# Stepwise changes to a minibinder for an Apea-like HEPN domain

The target was an Apea-like HEPN domain-containing protein from Alphaproteobacteria.

Target sequence: MRREGIDQDLRNLAFDFFYWFSRFEFALKEKRFLKSETTGARAEPNWDKFVKAHRAAYVVTPAGTALIAENPRRQIVGDPDHDFEDLPFSPNTADLDRVVAFAKTVRNNLFHGGKHGHDQWDDPDRMRRLLQLTITVLAELAALGDFGGDYDRYY

Starting binder sequence: QLDDFSLGFEILFEFLLELAFEFYRNRAKKNGTPDIKDYDLTPEIVEEMRDAFEDILYDWFGDDDGDGYLTEEEIKDIVDEVMDEFEERLRQ

In silico complex, binder last:
Amino acid sequence: MRREGIDQDLRNLAFDFFYWFSRFEFALKEKRFLKSETTGARAEPNWDKFVKAHRAAYVVTPAGTALIAENPRRQIVGDPDHDFEDLPFSPNTADLDRVVAFAKTVRNNLFHGGKHGHDQWDDPDRMRRLLQLTITVLAELAALGDFGGDYDRYY
Amino acid sequence: QLDDFSLGFEILFEFLLELAFEFYRNRAKKNGTPDIKDYDLTPEIVEEMRDAFEDILYDWFGDDDGDGYLTEEEIKDIVDEVMDEFEERLRQ
């Protein structure tokens, strides 16, 4: 499945993923989950602050459980090509921490490969599962955070 | 150039361009001008669009928590290319 061979359904799913991921980070900033509150600094979304606020209340969902089970791996430096490793969780890492880390890993992996080795786009069935699971999880986390219109309104 | 990037970046460019049209249609509709051919692309709207797209790219690629793929200049260049293409297509 090469560039010209990526079917339209997978492209549409990637668009939905980009859209909802961007909306989630917009909503984080609107809800003041910021890395810096310094006046004049660029507003940067603070996922860790969101996780800290909701960790105790979060109950993993079927989509969250499936995302954890898919275990998307992060890119690392290899020789001659890039390589991948499991995320370095401890046994005590909570479900919300895992789900958020995996959602970010799914996003990052869309931009790796192609030029540097293993291309995530070469397994389109798994890519569809990861994108759909992450979109579903983002909506669930937006509900957990009570983001409302900050998440679901138009740009 | 975005042409030399991975497939993910090519799809990202396509996404931002479609988002530009969606953004513009929503503004036109709010202003009571449902046909975007009749709606005036003001500098204020252009800046609002540029800010939204820069925010997305900065959040993903612009700091230490991102992958750090893109410099500030590269982010602005991508947004410039998206806005140029959007404006060209708006003219037909």

All structures and binding outcomes described here were predicted by computer, and none was measured.

## 1. I11N, F15V, D55L and D59N

In terms of predicted binding, the binder changes I11N, F15V, D55L and D59N were a large setback from the starting design, which served as the first reference.

The variant could not be placed reliably on the target. In the reference, I11 and F15 of the binder's first helix lay against an aromatic patch formed by target F15, F18, Y19 and W121. On the second helix, binder D59 formed salt bridges with target K29 and R42, which binder D55 only grazed. Reduced hydrophobic coverage and lost negative charge may both have contributed, but their effects could not be separated. The starting design remained the reference.

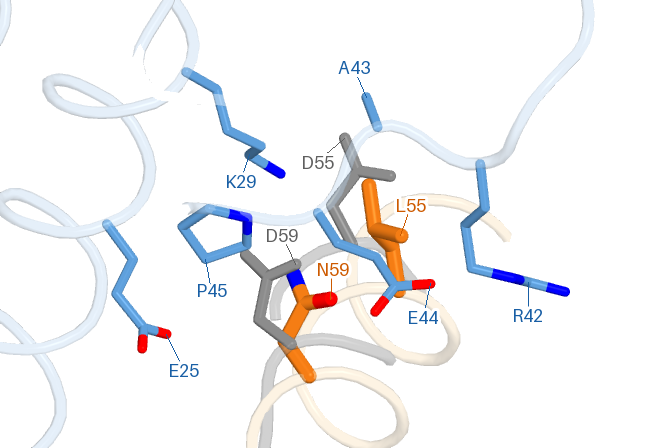
Binder changes D59N and D55L near target E25, K29, R42 and P45, with old side chains in gray, new ones in orange and target residues in blue. Here and below, any dashes link polar atoms that lie close in one sampled model; the text goes by what most predictions agree on, which may be fewer bonds.

## 2. F61Y

F61Y, within the binding region of the binder's second helix, was predicted to strongly disfavor binding to the target.

Both the old and new rings contacted target F111. Elsewhere, binder E22 gained a hydrogen bond and packing with target Y19, while binder I11 lost contact with target F15. Tyrosine adds only a hydroxyl, so this hydrophobic site may accommodate a polar group poorly, although the contacts alone did not explain so large a loss. The change was discarded.

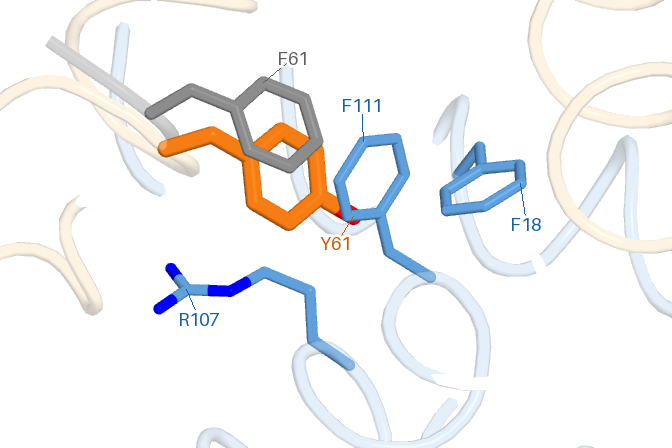
Binder change F61Y beside target F18, R107 and F111.

## 3. D4W, G8V and R27I

In the binder variant carrying D4W, G8V and R27I, the modelled association with the target was far weaker than in the reference.

Binder D4, in the opening loop, and G8, in the first helix, had made only glancing contact. The new W4 reached target L110, F111, G113 and W121, and V8 met target F111 and W121. However, binder L7 and I11 lost target W121, and binder L12 lost target F111, suggesting that the added bulk displaced existing packing. R27I also removed a hydrogen bond to the backbone of target Y155. None of these changes was kept.

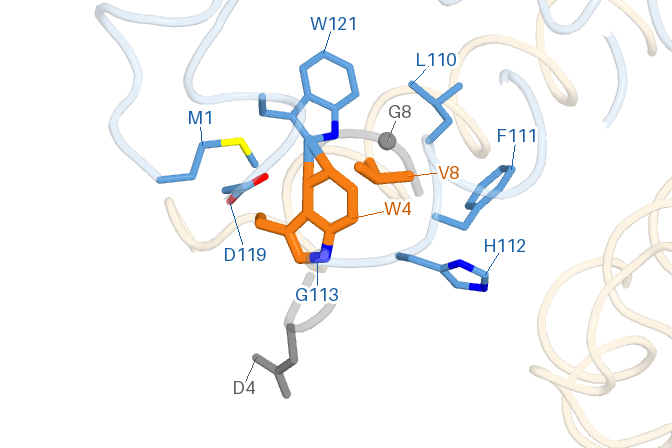
Binder changes D4W and G8V near target L110, F111, G113 and W121, with the old binder laid onto the new pose.

## 4. W60F

Here the binder change W60F raised predicted binding.

On the second helix, W60 had sat among target F18, F21, S22, R107 and F111 and formed a hydrogen bond with target E25. Phenylalanine gave up that bond and the F111 contact but retained the rest, while neighboring binder D59 settled against target E25. The smaller ring may have fitted the site more comfortably, and the hydrogen bond was evidently dispensable. This variant became the reference.

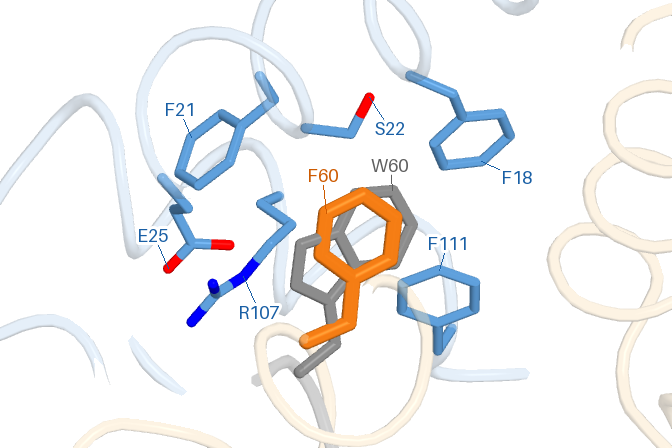
Binder change W60F among target F18, F21, S22, E25, R107 and F111.

## 5. F9L, I11L, A52I and G68V

In terms of computed binding, the binder changes F9L, I11L, A52I and G68V were together an improvement over the reference.

Neither binder A52, in the second helix, nor G68, in the following loop, had touched the target consistently. Now I52 reached target Y155 and V68 reached target F111. Binder L11 kept the contacts with target F15 and W121 and added target R11. Binder L9 largely withdrew from target F111, whereas binder F60 regained it, and binder R27 lost its hydrogen bond to the target Y155 backbone. Broader hydrophobic coverage plausibly explained the gain, though no single change could be credited. All four were carried into the new reference.

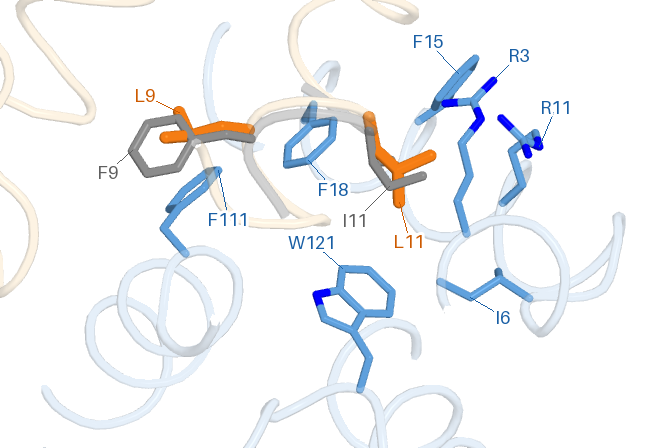
Binder changes I11L and F9L with target R11, F15, F18, F111 and W121.

## 6. D65E

D65E, in the binder's target-facing loop, had an essentially neutral influence on predicted binding.

Binder D65 had rested against target K104, forming a salt bridge with it and a backbone hydrogen bond with target N108. The longer glutamate lost these interactions and approached target D48, another negative residue. That this cost so little suggested that these polar contacts contributed little net stability, as is common where water competes for them. The reference kept D65.

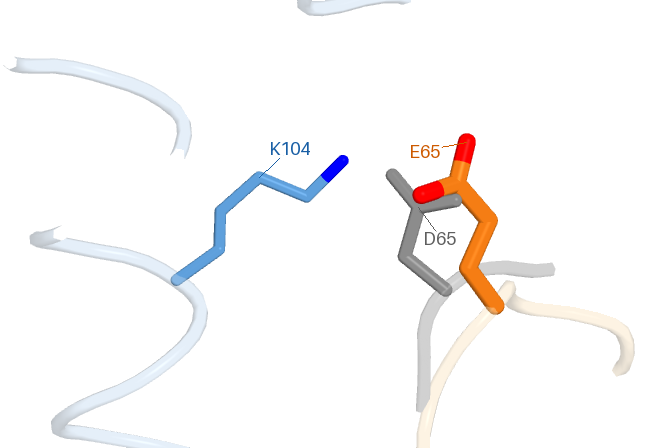
Binder change D65E beside target K104.

## 7. D59K, F60E, F61L and G66P

In the binder variant with D59K, F60E, F61L and G66P, the predicted association was much weaker than in the reference.

No dependable arrangement of the complex emerged, so any explanation rested on the earlier contacts. F60E put a charge where a ring had met target F18, F21 and F111, and D59K reversed the charge that had paired with target K29. F61L removed a ring from beside target F111, while G66P would have restricted the loop backbone. Any of these could have contributed, and the whole set was dropped.

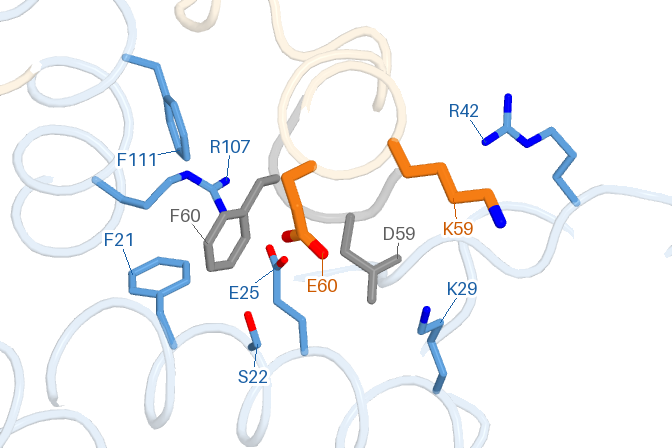
Binder changes F60E and D59K near target F21, E25, K29, R107 and F111.

## 8. L11G, E18R, Y58G and F60W

Here the binder changes L11G, E18R, Y58G and F60W sharply lowered modelled binding.

The glycines removed side chains that had covered the target: L11 against target R11, F15 and W121, and Y58 against target R42. The binder shifted, and its L7 lost target R3, I6 and W121. New hydrogen bonds, from binder R18 to target N12 and from the restored W60 to target E25, did not compensate. Tryptophan had already proved less favorable in step 4, and the glycines probably added to the loss by reducing packing and helix stability. The reference was unchanged.

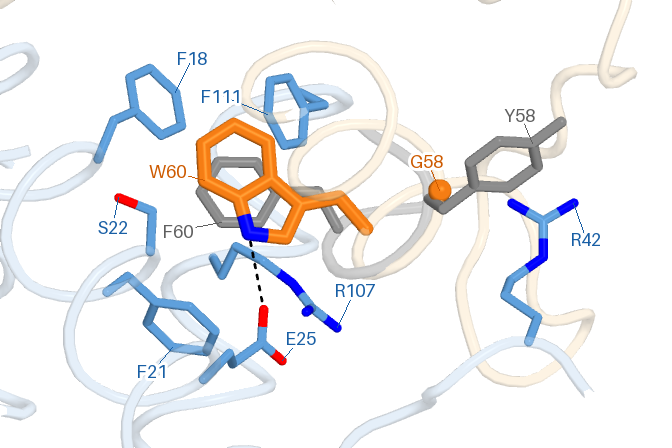
Binder changes F60W and Y58G with target F18, S22, E25, R42 and F111.

## 9. L19Y, N26I, F60M and V68Y

In terms of expected binding, the binder changes L19Y, N26I, F60M and V68Y were a move backward from the reference.

Binder M60 kept most of the phenylalanine's neighbors, except target F111, and added backbone hydrogen bonds with target E25 and R107. Binder Y68 spread across target N108, F111 and H112. On the other hand, binder positions 19, 23 and 52 all lost target Y155, I26 made no lasting contact, and binder L11 lost target F15. Uncovering these aromatic residues may have outweighed the gains, although the responsible change was not isolated. The variant was set aside.

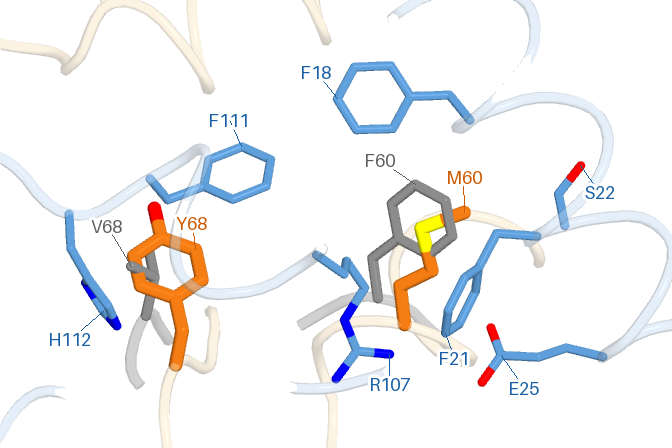
Binder changes F60M and V68Y near target F18, F21, E25, R107, F111 and H112.

## 10. E10Q, D63G and G66A

E10Q, D63G and G66A, in and around the binder's binding region, were together predicted to favor binding to the target.

In the loop, binder D63 had formed salt bridges with target K35, K104 and R107, but also lay near the negative target E25. Neither G63 nor the first helix's Q10 held a steady contact, and A66 only brushed target R107 and N108. Elsewhere, binder L11 reached target F18, and salt bridges formed from binder E18 to target R11 and from binder D65 to target K35. Binder S6 and D67 lost packing against target F111 and H112, respectively. Relief of charge repulsion or a resettled loop might explain the gain, but the contacts gave no clear answer. All three changes entered the reference.

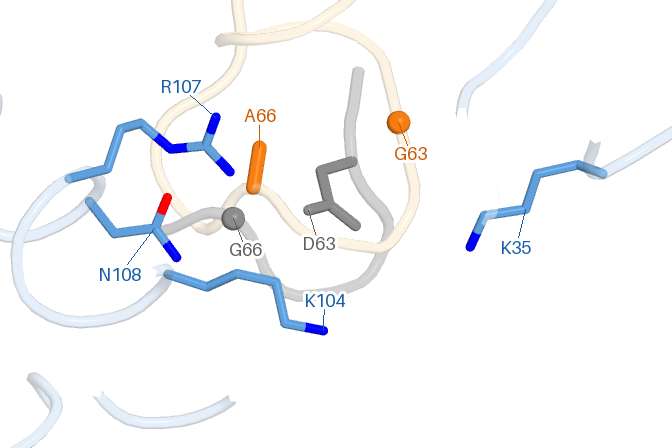
Binder changes D63G and G66A beside target K35, K104, R107 and N108.

## 11. L12E, E18A, F60M and F61P

In the binder variant combining L12E, E18A, F60M and F61P, the computed association was far weaker than in the reference.

The binder's position on the target was left uncertain. L12E introduced a charge where leucine had lain against target F18 and F111, and E18A removed the partner of a salt bridge with target R11. F60M and F61P took adjacent rings away from target F111, with proline also liable to distort the end of the second helix. Disruption of the hydrophobic center was a likely cause, and the changes were not retained.

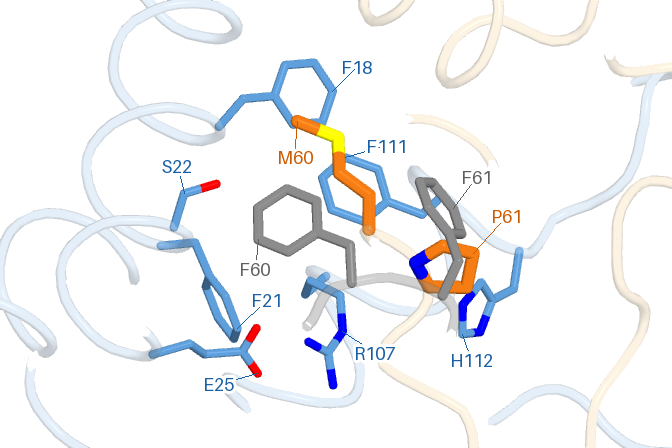
Binder changes F60M and F61P among target F18, F21, R107 and F111.

## 12. E14K

Here the binder change E14K kept predicted binding about steady.

On the first helix, E14 had formed a salt bridge with target R11 and leaned against target F15. Lysine lost the bridge but kept the F15 contact. Tolerance of a charge reversal suggested that this bridge mattered little. The reference retained E14.

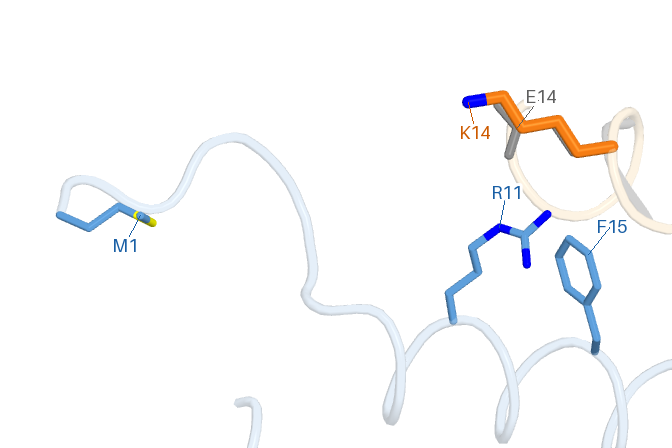
Binder change E14K near target M1, R11 and F15.

## 13. D59P, F60R and D65Y

In terms of modelled binding, the binder changes D59P, F60R and D65Y fell far behind the reference.

No reliable bound structure was obtained. F60R placed a positive charge at a largely aromatic site bordered by target R107, itself positive. D59P removed the salt bridge with target K29 and put proline into a helix, while D65Y removed the charge that had paired with target K35 and K104. As in step 7, a charge at binder position 60 was a plausible but unproven cause. The reference stood.

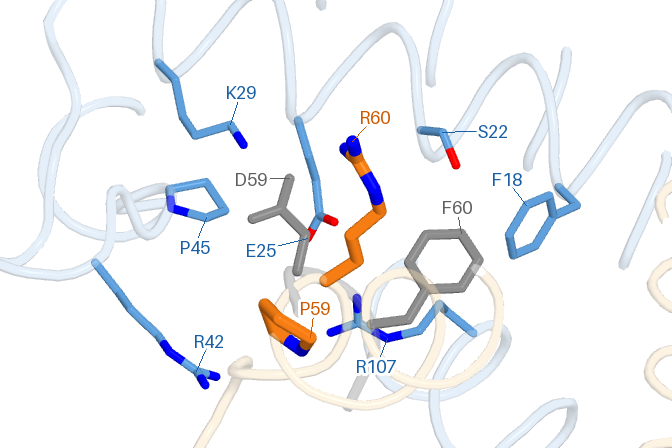
Binder changes F60R and D59P with target F18, E25, K29, P45 and R107.

## 14. L7P

L7P, in the binding region at the start of the binder's first helix, was computed to have little influence on binding.

Leucine had touched target I6 and W121. Proline kept only W121, while binder D67 regained packing against target H112. Proline is often tolerated in a helix's first turn, where its missing amide hydrogen is not needed for helical bonding, which may explain the outcome. L7 stayed in the reference.

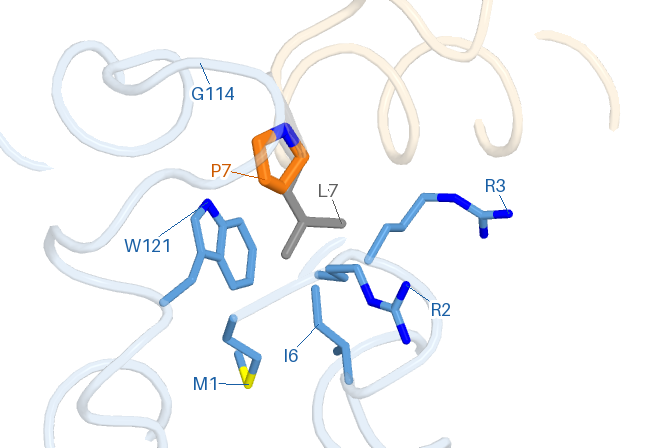
Binder change L7P near target R3, I6 and W121.

## 15. E14Y

In the binder's E14Y variant, the predicted association was about as strong as in the reference.

Tyrosine only skimmed target F15, and the salt bridges from binder E14 and E18 to target R11 both disappeared. Together with step 12, this implied that neither the charge nor the packing at binder position 14 was important. The change was not adopted.

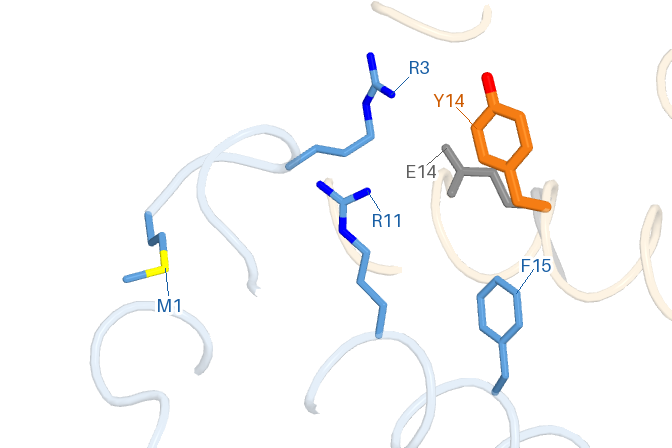
Binder change E14Y near target R3, R11 and F15.

## The resulting design and the target's preferences

The best design was the reference established in step 10, with predicted binding far better than at the start. It carried F9L, E10Q, I11L, A52I, W60F, D63G, G66A and G68V.

Final binder sequence: QLDDFSLGLQLLFEFLLELAFEFYRNRAKKNGTPDIKDYDLTPEIVEEMRDIFEDILYDFFGGDDADVYLTEEEIKDIVDEVMDEFEERLRQ

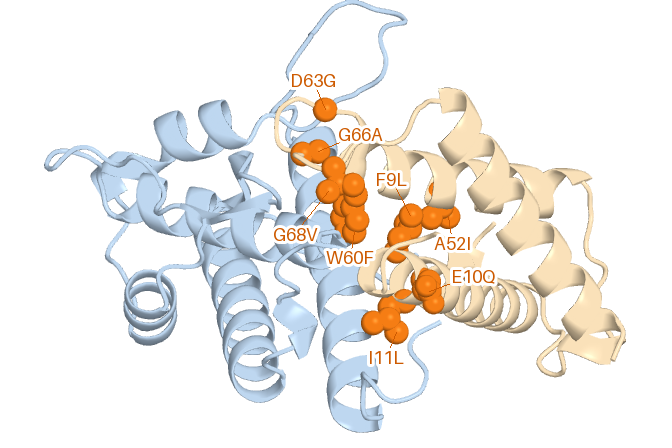
The whole final complex, with the target in pale blue, the binder in pale orange and side chains that differ from the start as orange spheres.

The predictions favored broad hydrophobic coverage of the target's aromatic residues. Binder L11, L12 and F15 together covered target F15, F18, Y19, F111 and W121, while binder L19, F23 and I52 met target Y155 and binder V68 met target F111. The clearest preferences were for phenylalanine at binder position 60, where it outperformed tryptophan among target F18, F21, S22 and R107, and at position 61, where it far outperformed tyrosine beside target F111.

Several polar contacts appeared more negotiable. Binder position 14 accepted lysine or tyrosine, and position 65 accepted glutamate, despite lost salt bridges. Binder D59, paired with target K29, was replaced only in combinations that fared badly, so keeping it acidic was the cautious reading.

Although the evidence came from grouped changes, the predictions disfavored charged or polar side chains at binder positions 11, 12 and 60, glycine or proline at positions 58 to 61, added bulk at positions 4 and 8, and changes that uncovered target Y155. Overall, they favored well-fitted nonpolar side chains on intact helices over additional hydrogen bonds.